Researcher: The target is an IS110 family transposase from Rhabdochlamydia, possibly just one domain of it: MKHYIGLDVSMKRTFICVLNEQGKIVHEGSEKTDPDLLADDFSKRDFQEIVVGFESGCLSHYLVTGFRKRAIDPLCMDARKLSTILALKINKTDKNDARGIAEALRSGMYTSLISN

The starting design is an 88-residue minibinder: MINFDEEVLNKVIKIAKENGLDDVADFVKNSDDDFFKIVLASSVQNIIDYPGDEEDVEEYVDEVREDYSEKYVEHIKLIAKAVLKELQ

In silico complex, binder last:
Amino acid sequence: MKHYIGLDVSMKRTFICVLNEQGKIVHEGSEKTDPDLLADDFSKRDFQEIVVGFESGCLSHYLVTGFRKRAIDPLCMDARKLSTILALKINKTDKNDARGIAEALRSGMYTSLISN
Amino acid sequence: MINFDEEVLNKVIKIAKENGLDDVADFVKNSDDDFFKIVLASSVQNIIDYPGDEEDVEEYVDEVREDYSEKYVEHIKLIAKAVLKELQ
């Protein structure tokens, strides 16, 4: 069963929202913006298959590199296009931004900036 | 493994020197703020991998401005523009 993990990344803290395949929120939280701590947080919840994503920003390379060392290949979404999608569908707050990102992952409504 | 940022950071310093930004290179090299070095290295490598345009650079600068003083912001802006220019 896939779980969609949307990350609302800030310099110091990252807000986390996890949706199941039905779009139900199964977890919300925050963690220090550190790929090892975030990956540790994901592993606490025995998810079989995860899809992790966040919008492009100054820390994108840092997070992608760190997640890949933890066998997680995240999706980094074009922030400008994602902002338009979120404005049309979901109210913007810190929690709503993470939820909106998870919904974009679940629905496939994004443009990825990360290549292999 | 903690030193991926050192390779990118050395690349940043080299680009700064090659573009006549020796004072920026020295600022980065001598900074005690390890997280700033991570932010800078990440921003620069992201521009190298996905160049975009000057508007994308300004968005990175705006993110940094939320947590860093104008001196730090200006240094990132100068090096990011130099990187973008070399990719053209």

Where do they meet?

Modeller: Mainly along the target's G57, C58, L59, H61 and Y62, with M11, R80, L113 and I114 around them. The binder uses mostly helices 3 and 4. All structures and outcomes here are computed, not measured. Each candidate is compared with the template, the best design so far.

Researcher: What about F4Q with F35V? The binder's F4 rests against target H61 and Y62, and its F35 against M11 and L59.

Modeller: The pair is computed to be unfavorable, and the complex has no reliable pose. Losing two aromatic rings probably costs hydrophobic contact, though neither mutation can be blamed individually.

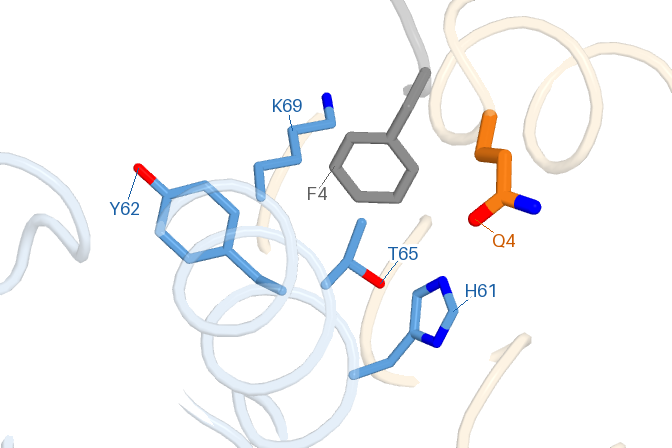
F4Q, with the candidate overlaid on the template's pose, showing the old side chain in gray, the new one in orange and target H61, Y62, T65 and K69 in blue. Here and below, any dashes link polar atoms that lie close in one sampled model; some don't hold up in repeat predictions, and the text doesn't count them.

Researcher: And V39I with D53E? V39, in helix 3, touches target M11 and L59, while the loop residue D53 only grazes target R80.

Modeller: Together they are computed to be unfavorable, leaving the binder's placement uncertain. Each adds just one carbon. Isoleucine might crowd its neighbors, but the two effects cannot be separated.

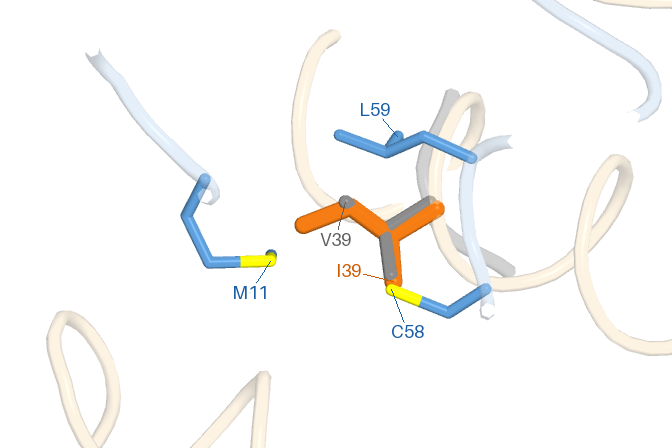
V39I beside target M11, C58 and L59.

Researcher: S42, in helix 3, hydrogen-bonds to the target backbone at C58, H61 and Y62 and lies against L59 and Y62. What does S42V do?

Modeller: Valine is computed to be unfavorable, with no dependable pose. It has no hydroxyl, so it would probably leave those polar backbone groups without a partner.

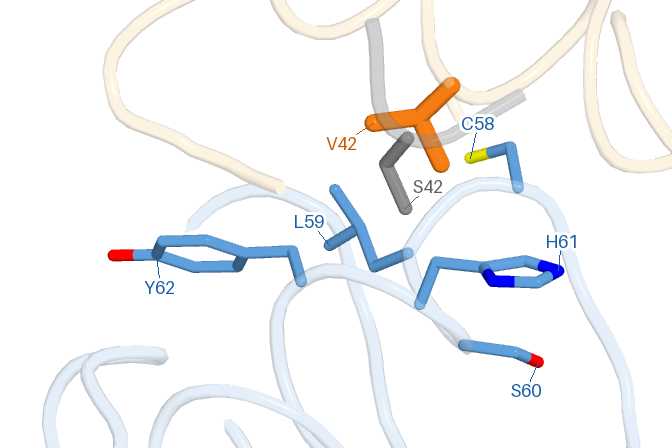
S42V with target residues C58 through Y62.

Researcher: E63, in helix 4, lies against target G57 and C58 and hydrogen-bonds to the C58 backbone. How does E63I fare?

Modeller: It is computed to be unfavorable, and the docking becomes uncertain. A branched hydrocarbon cannot make that hydrogen bond, which may be the reason.

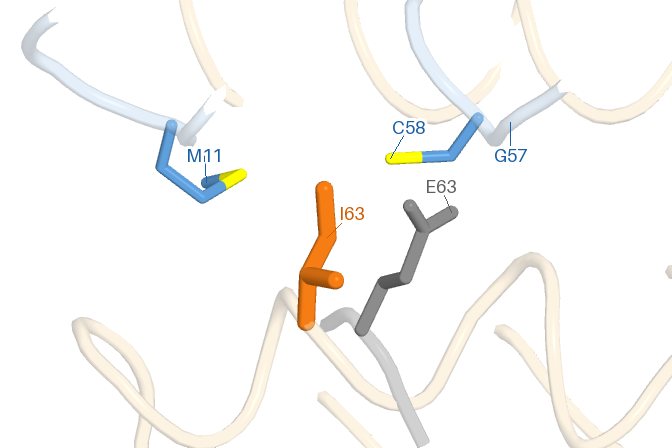
E63I near target M11, G57 and C58.

Researcher: What about S43N? The binder's S43 makes a backbone-to-backbone hydrogen bond with target C58.

Modeller: That mutation is computed to be unfavorable, and no convincing complex emerges. Asparagine offers the same backbone groups, so the contact alone doesn't explain it. Its longer side chain may hinder a close approach.

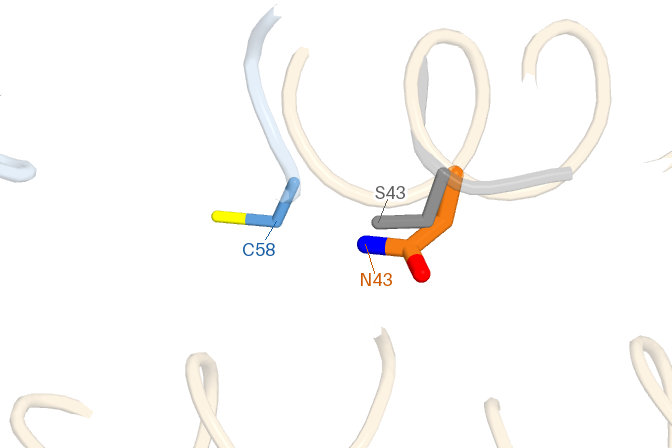
S43N beside target C58.

Researcher: Take S42Y, at the serine that bonds to the target backbone at C58, H61 and Y62.

Modeller: Tyrosine is computed to be unfavorable, without a trustworthy pose. It keeps a hydroxyl, but at the far end of a large ring. With the valine result, this suggests the site needs a hydroxyl on a very short side chain.

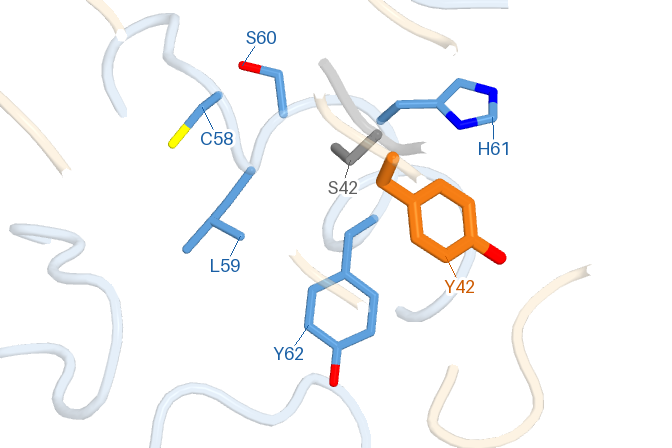
S42Y with target residues C58 through Y62.

Researcher: What happens with Q45S plus E63Q? Q45, in helix 3, touches target H61, and E63 has its contacts with G57 and C58.

Modeller: The combination is computed to be neutral, so the template stays. S45 still touches H61, and Q63 keeps the glutamate's contacts, including the hydrogen bond. Binder D49 gains a hydrogen bond to H61, while S42 loses contact with L59. Position 63 seems to need shape and hydrogen bonding more than charge.

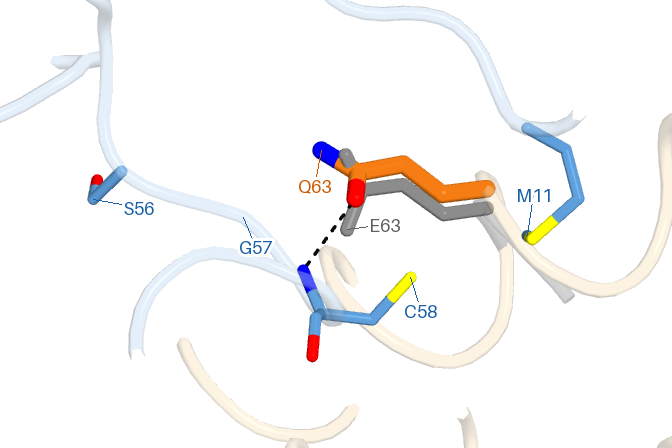
E63Q near target M11, S56, G57 and C58.

Researcher: And S42A with N46K? S42 has its backbone hydrogen bonds, while N46, also in helix 3, only brushes target G57, S60 and H61.

Modeller: This candidate is computed to be unfavorable, and its pose is unresolved. Alanine is small but lacks the hydroxyl, which fits the other results at 42. The long, charged lysine could also be responsible.

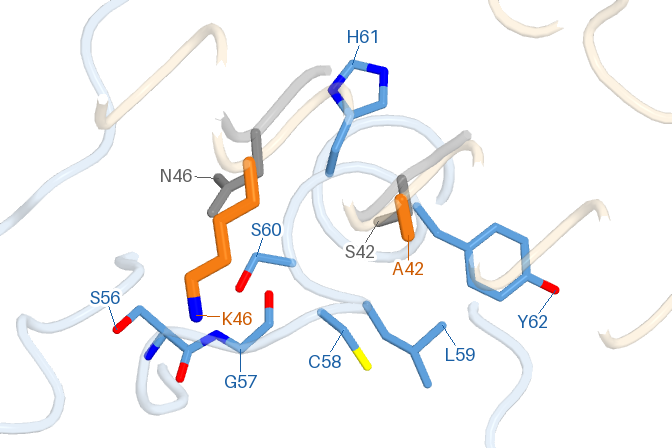
S42A and N46K, with the candidate overlaid on the template's pose, beside target residues S56 through Y62.

Researcher: The binder's E55, in helix 4, forms a salt bridge with target R80. What about E55V?

Modeller: Valine there is computed to be unfavorable, with no reliable placement. It cannot form the bridge, but it is also short and a poor helix former, so charge need not be the cause.

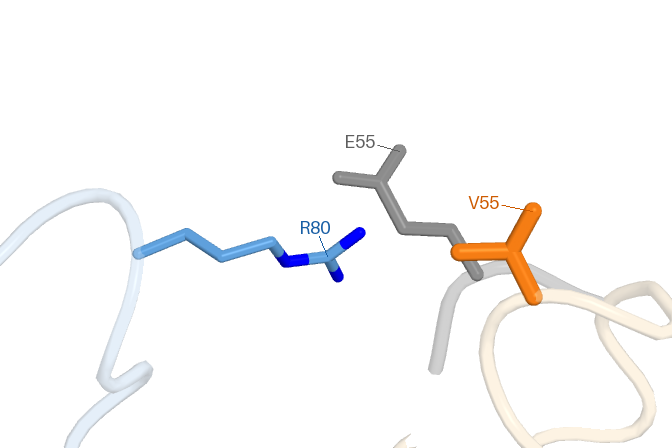
E55V beside target R80.

Researcher: D49, in helix 3, makes only glancing contact with target H61. How does D49R do?

Modeller: The charge reversal is computed to be unfavorable, and the model settles on no firm pose. So faint a contact explains little, though arginine may be too bulky or a poorer partner for the histidine.

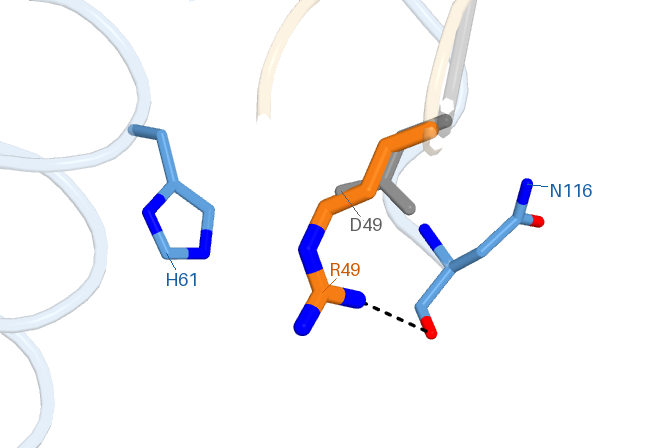
D49R near target H61 and N116.

Researcher: What about F35W, at the helix 3 ring lying against target M11 and L59?

Modeller: It is computed to make little difference and is not kept. Tryptophan retains both contacts and reaches target Y62. Meanwhile binder Y50 loses target I114, and binder E55 loses its bridge to R80. The patch seems to accept a larger ring, with no net gain.

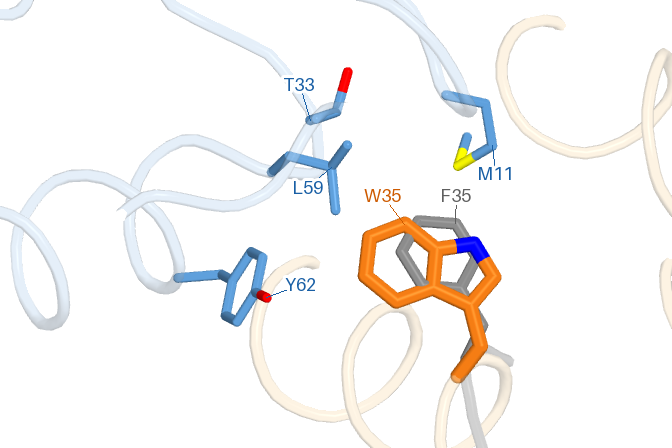
F35W among target M11, T33, L59 and Y62.

Researcher: And E63R, replacing the glutamate that touches target G57 and bonds to the C58 backbone?

Modeller: Arginine is computed to be unfavorable, giving no credible pose. Glutamate and glutamine both have a side-chain oxygen that can accept a hydrogen bond, whereas isoleucine and arginine do not. That difference could account for all the results here.

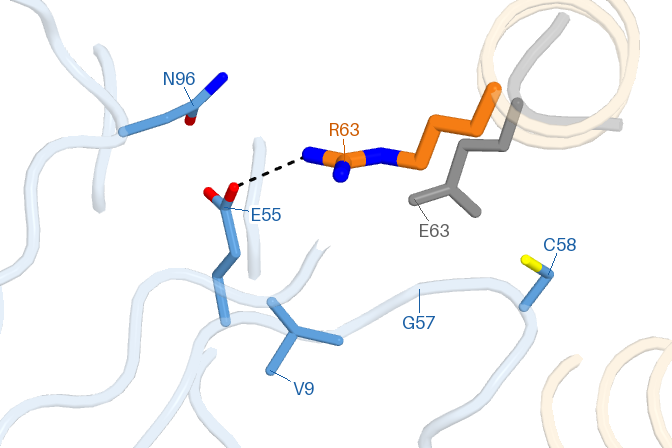
E63R with target V9, E55, G57, C58 and N96.

Researcher: What does N46T do? The asparagine is only in marginal contact with target G57, S60 and H61.

Modeller: Threonine is computed to be favorable, and this candidate becomes the template. T46 settles against S60 and hydrogen-bonds to the H61 backbone. Its short side chain apparently holds a hydroxyl where the target's main chain can use it.

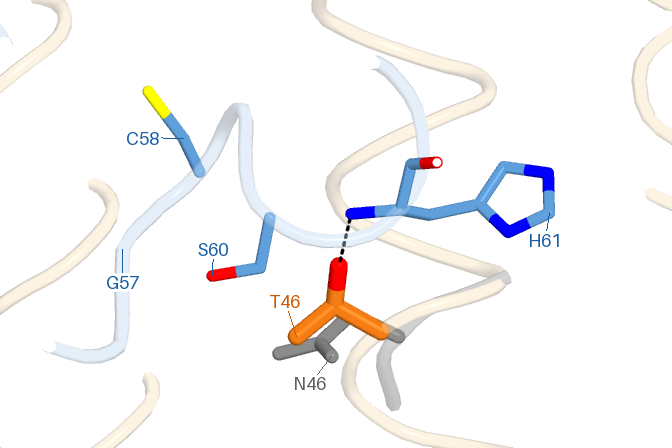
N46T beside target G57, C58, S60 and H61.

Researcher: P51, in the loop after helix 3, just skims target I114 and N116. What about P51G?

Modeller: It is computed to be strongly favorable and joins N46T in the template. Glycine itself only grazes N116, but binder D49 gains a hydrogen bond to target H61. Replacing rigid proline may let the loop and its neighbors fit better. That bond also appears in the neutral Q45S and E63Q candidate, so it is unlikely to explain the whole gain.

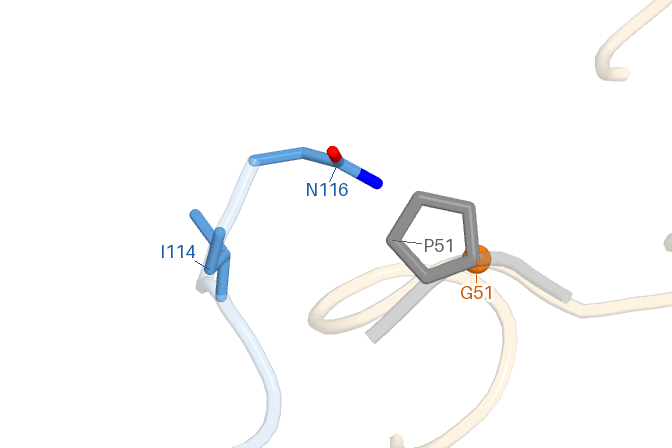
P51G near target I114 and N116.

Researcher: And E55K with D56T? Both binder residues form salt bridges with target R80, and E55 also lies against it.

Modeller: The pair is computed to be favorable, and both mutations enter the template. K55 lies against R80 despite their like charges, and T56 hydrogen-bonds to it. The contacts don't readily explain the gain, and neither mutation can take the credit alone. In this design binder D53 and E59 form salt bridges with R80, which may compensate. Lysine, unlike valine, also keeps a long, helix-friendly side chain at 55.

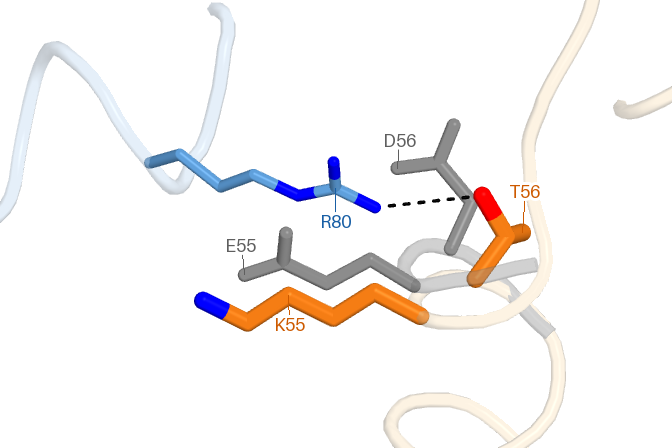
E55K and D56T beside target R80.

Researcher: V8, in helix 1, has only a faint contact with target H61. What about V8A?

Modeller: The effect is computed to be negligible, and the template is unchanged. Alanine makes no lasting contact with the target, so the valine's touch probably contributes little.

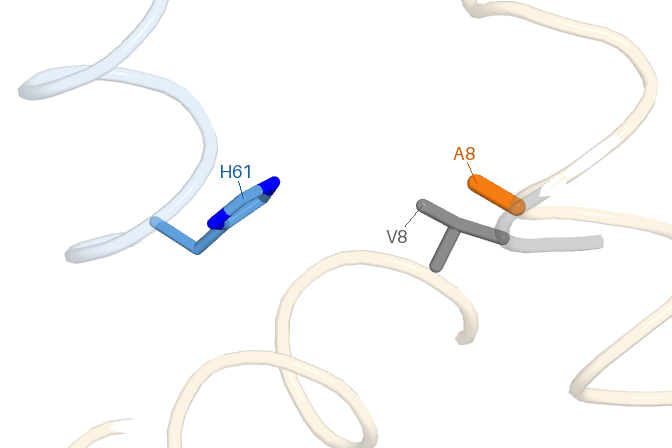
V8A near target H61.

Researcher: How about K17E with S43T? K17, in helix 1, has no persistent target contact, and S43 has its backbone bond to target C58.

Modeller: This candidate is computed to be about level with the template and is not adopted. E17 stays off the interface and T43 keeps the bond, though binder F35 loses contact with L59. Threonine may fit where asparagine does not because it is closer to serine in reach.

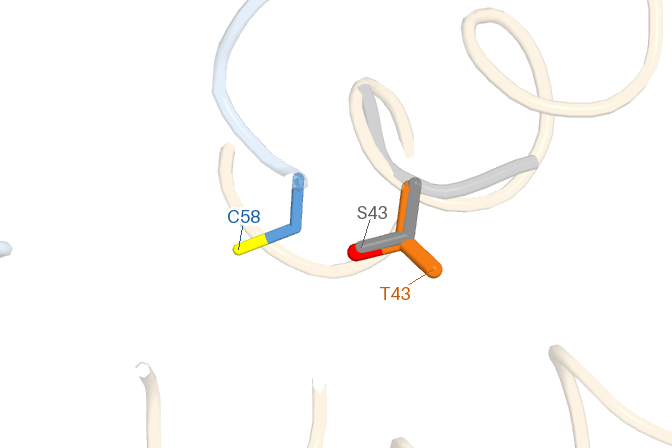
S43T beside target C58.

Researcher: What about F4G with V64L? In the template, F4 lies against target H61 and T65, and V64, in helix 4, brushes M11 and C58.

Modeller: Together they are computed to be unfavorable, so the template stands. G4 has no stable target contact. L64 now rests against M11, but binder F35 loses L59. The missing ring is a plausible cause, though the leucine could also be disturbing the packing around M11.

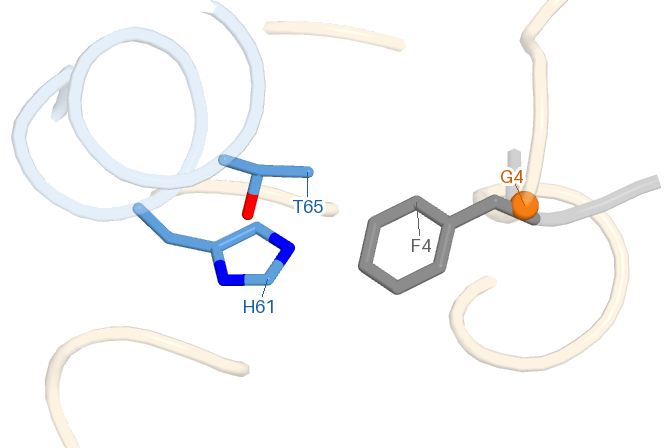
F4G near target H61 and T65.

Researcher: Which design comes out best overall?

Modeller: The one carrying N46T, P51G, E55K and D56T. It is computed to be far more favorable than the start, with a confidently predicted interface, though whether it really binds is unknown. Its sequence is: MINFDEEVLNKVIKIAKENGLDDVADFVKNSDDDFFKIVLASSVQTIIDYGGDEKTVEEYVDEVREDYSEKYVEHIKLIAKAVLKELQ

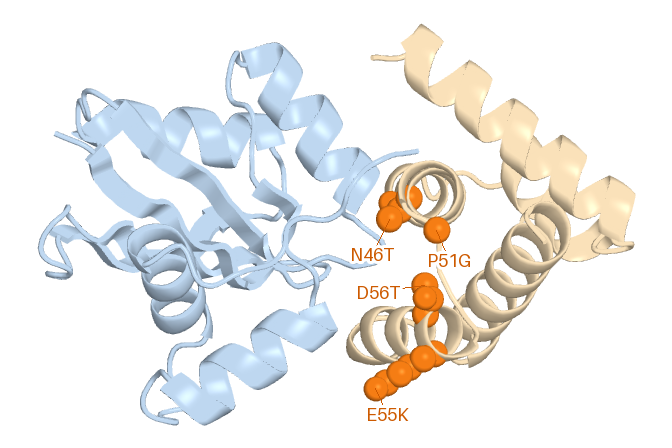
The whole final complex, with the target in pale blue, the binder in pale orange and the side chains that differ from the start as orange spheres.

Researcher: What does this target want from a binder?

Modeller: Above all, the predictions favor well-fitted polar groups along the target backbone from C58 to Y62. That means serine at binder position 42, threonine at 46, serine or threonine at 43, and glutamate or glutamine at 63.

Around these, the modelled interface uses hydrophobic side chains. Binder F35, V39 and Y68 cover target M11, I38 meets Y62, and Y60 lies over G57 and C58. F4 rests against H61 and T65, although its value is never isolated.

At the edges, the predictions favor glycine at binder position 51 and aspartate at 49, which bonds to target H61 and N116, while binder Y50 covers target L113 through S115. Target R80 is met by binder K55 and T56, favored as a pair, with acidic D53 and E59 nearby.

The predictions argue against bulky or nonpolar replacements at 42, asparagine at 43, isoleucine or arginine at 63, arginine at 49 and valine at 55. Giving up the rings at 4 and 35 also looks risky, though that evidence comes only from paired mutations.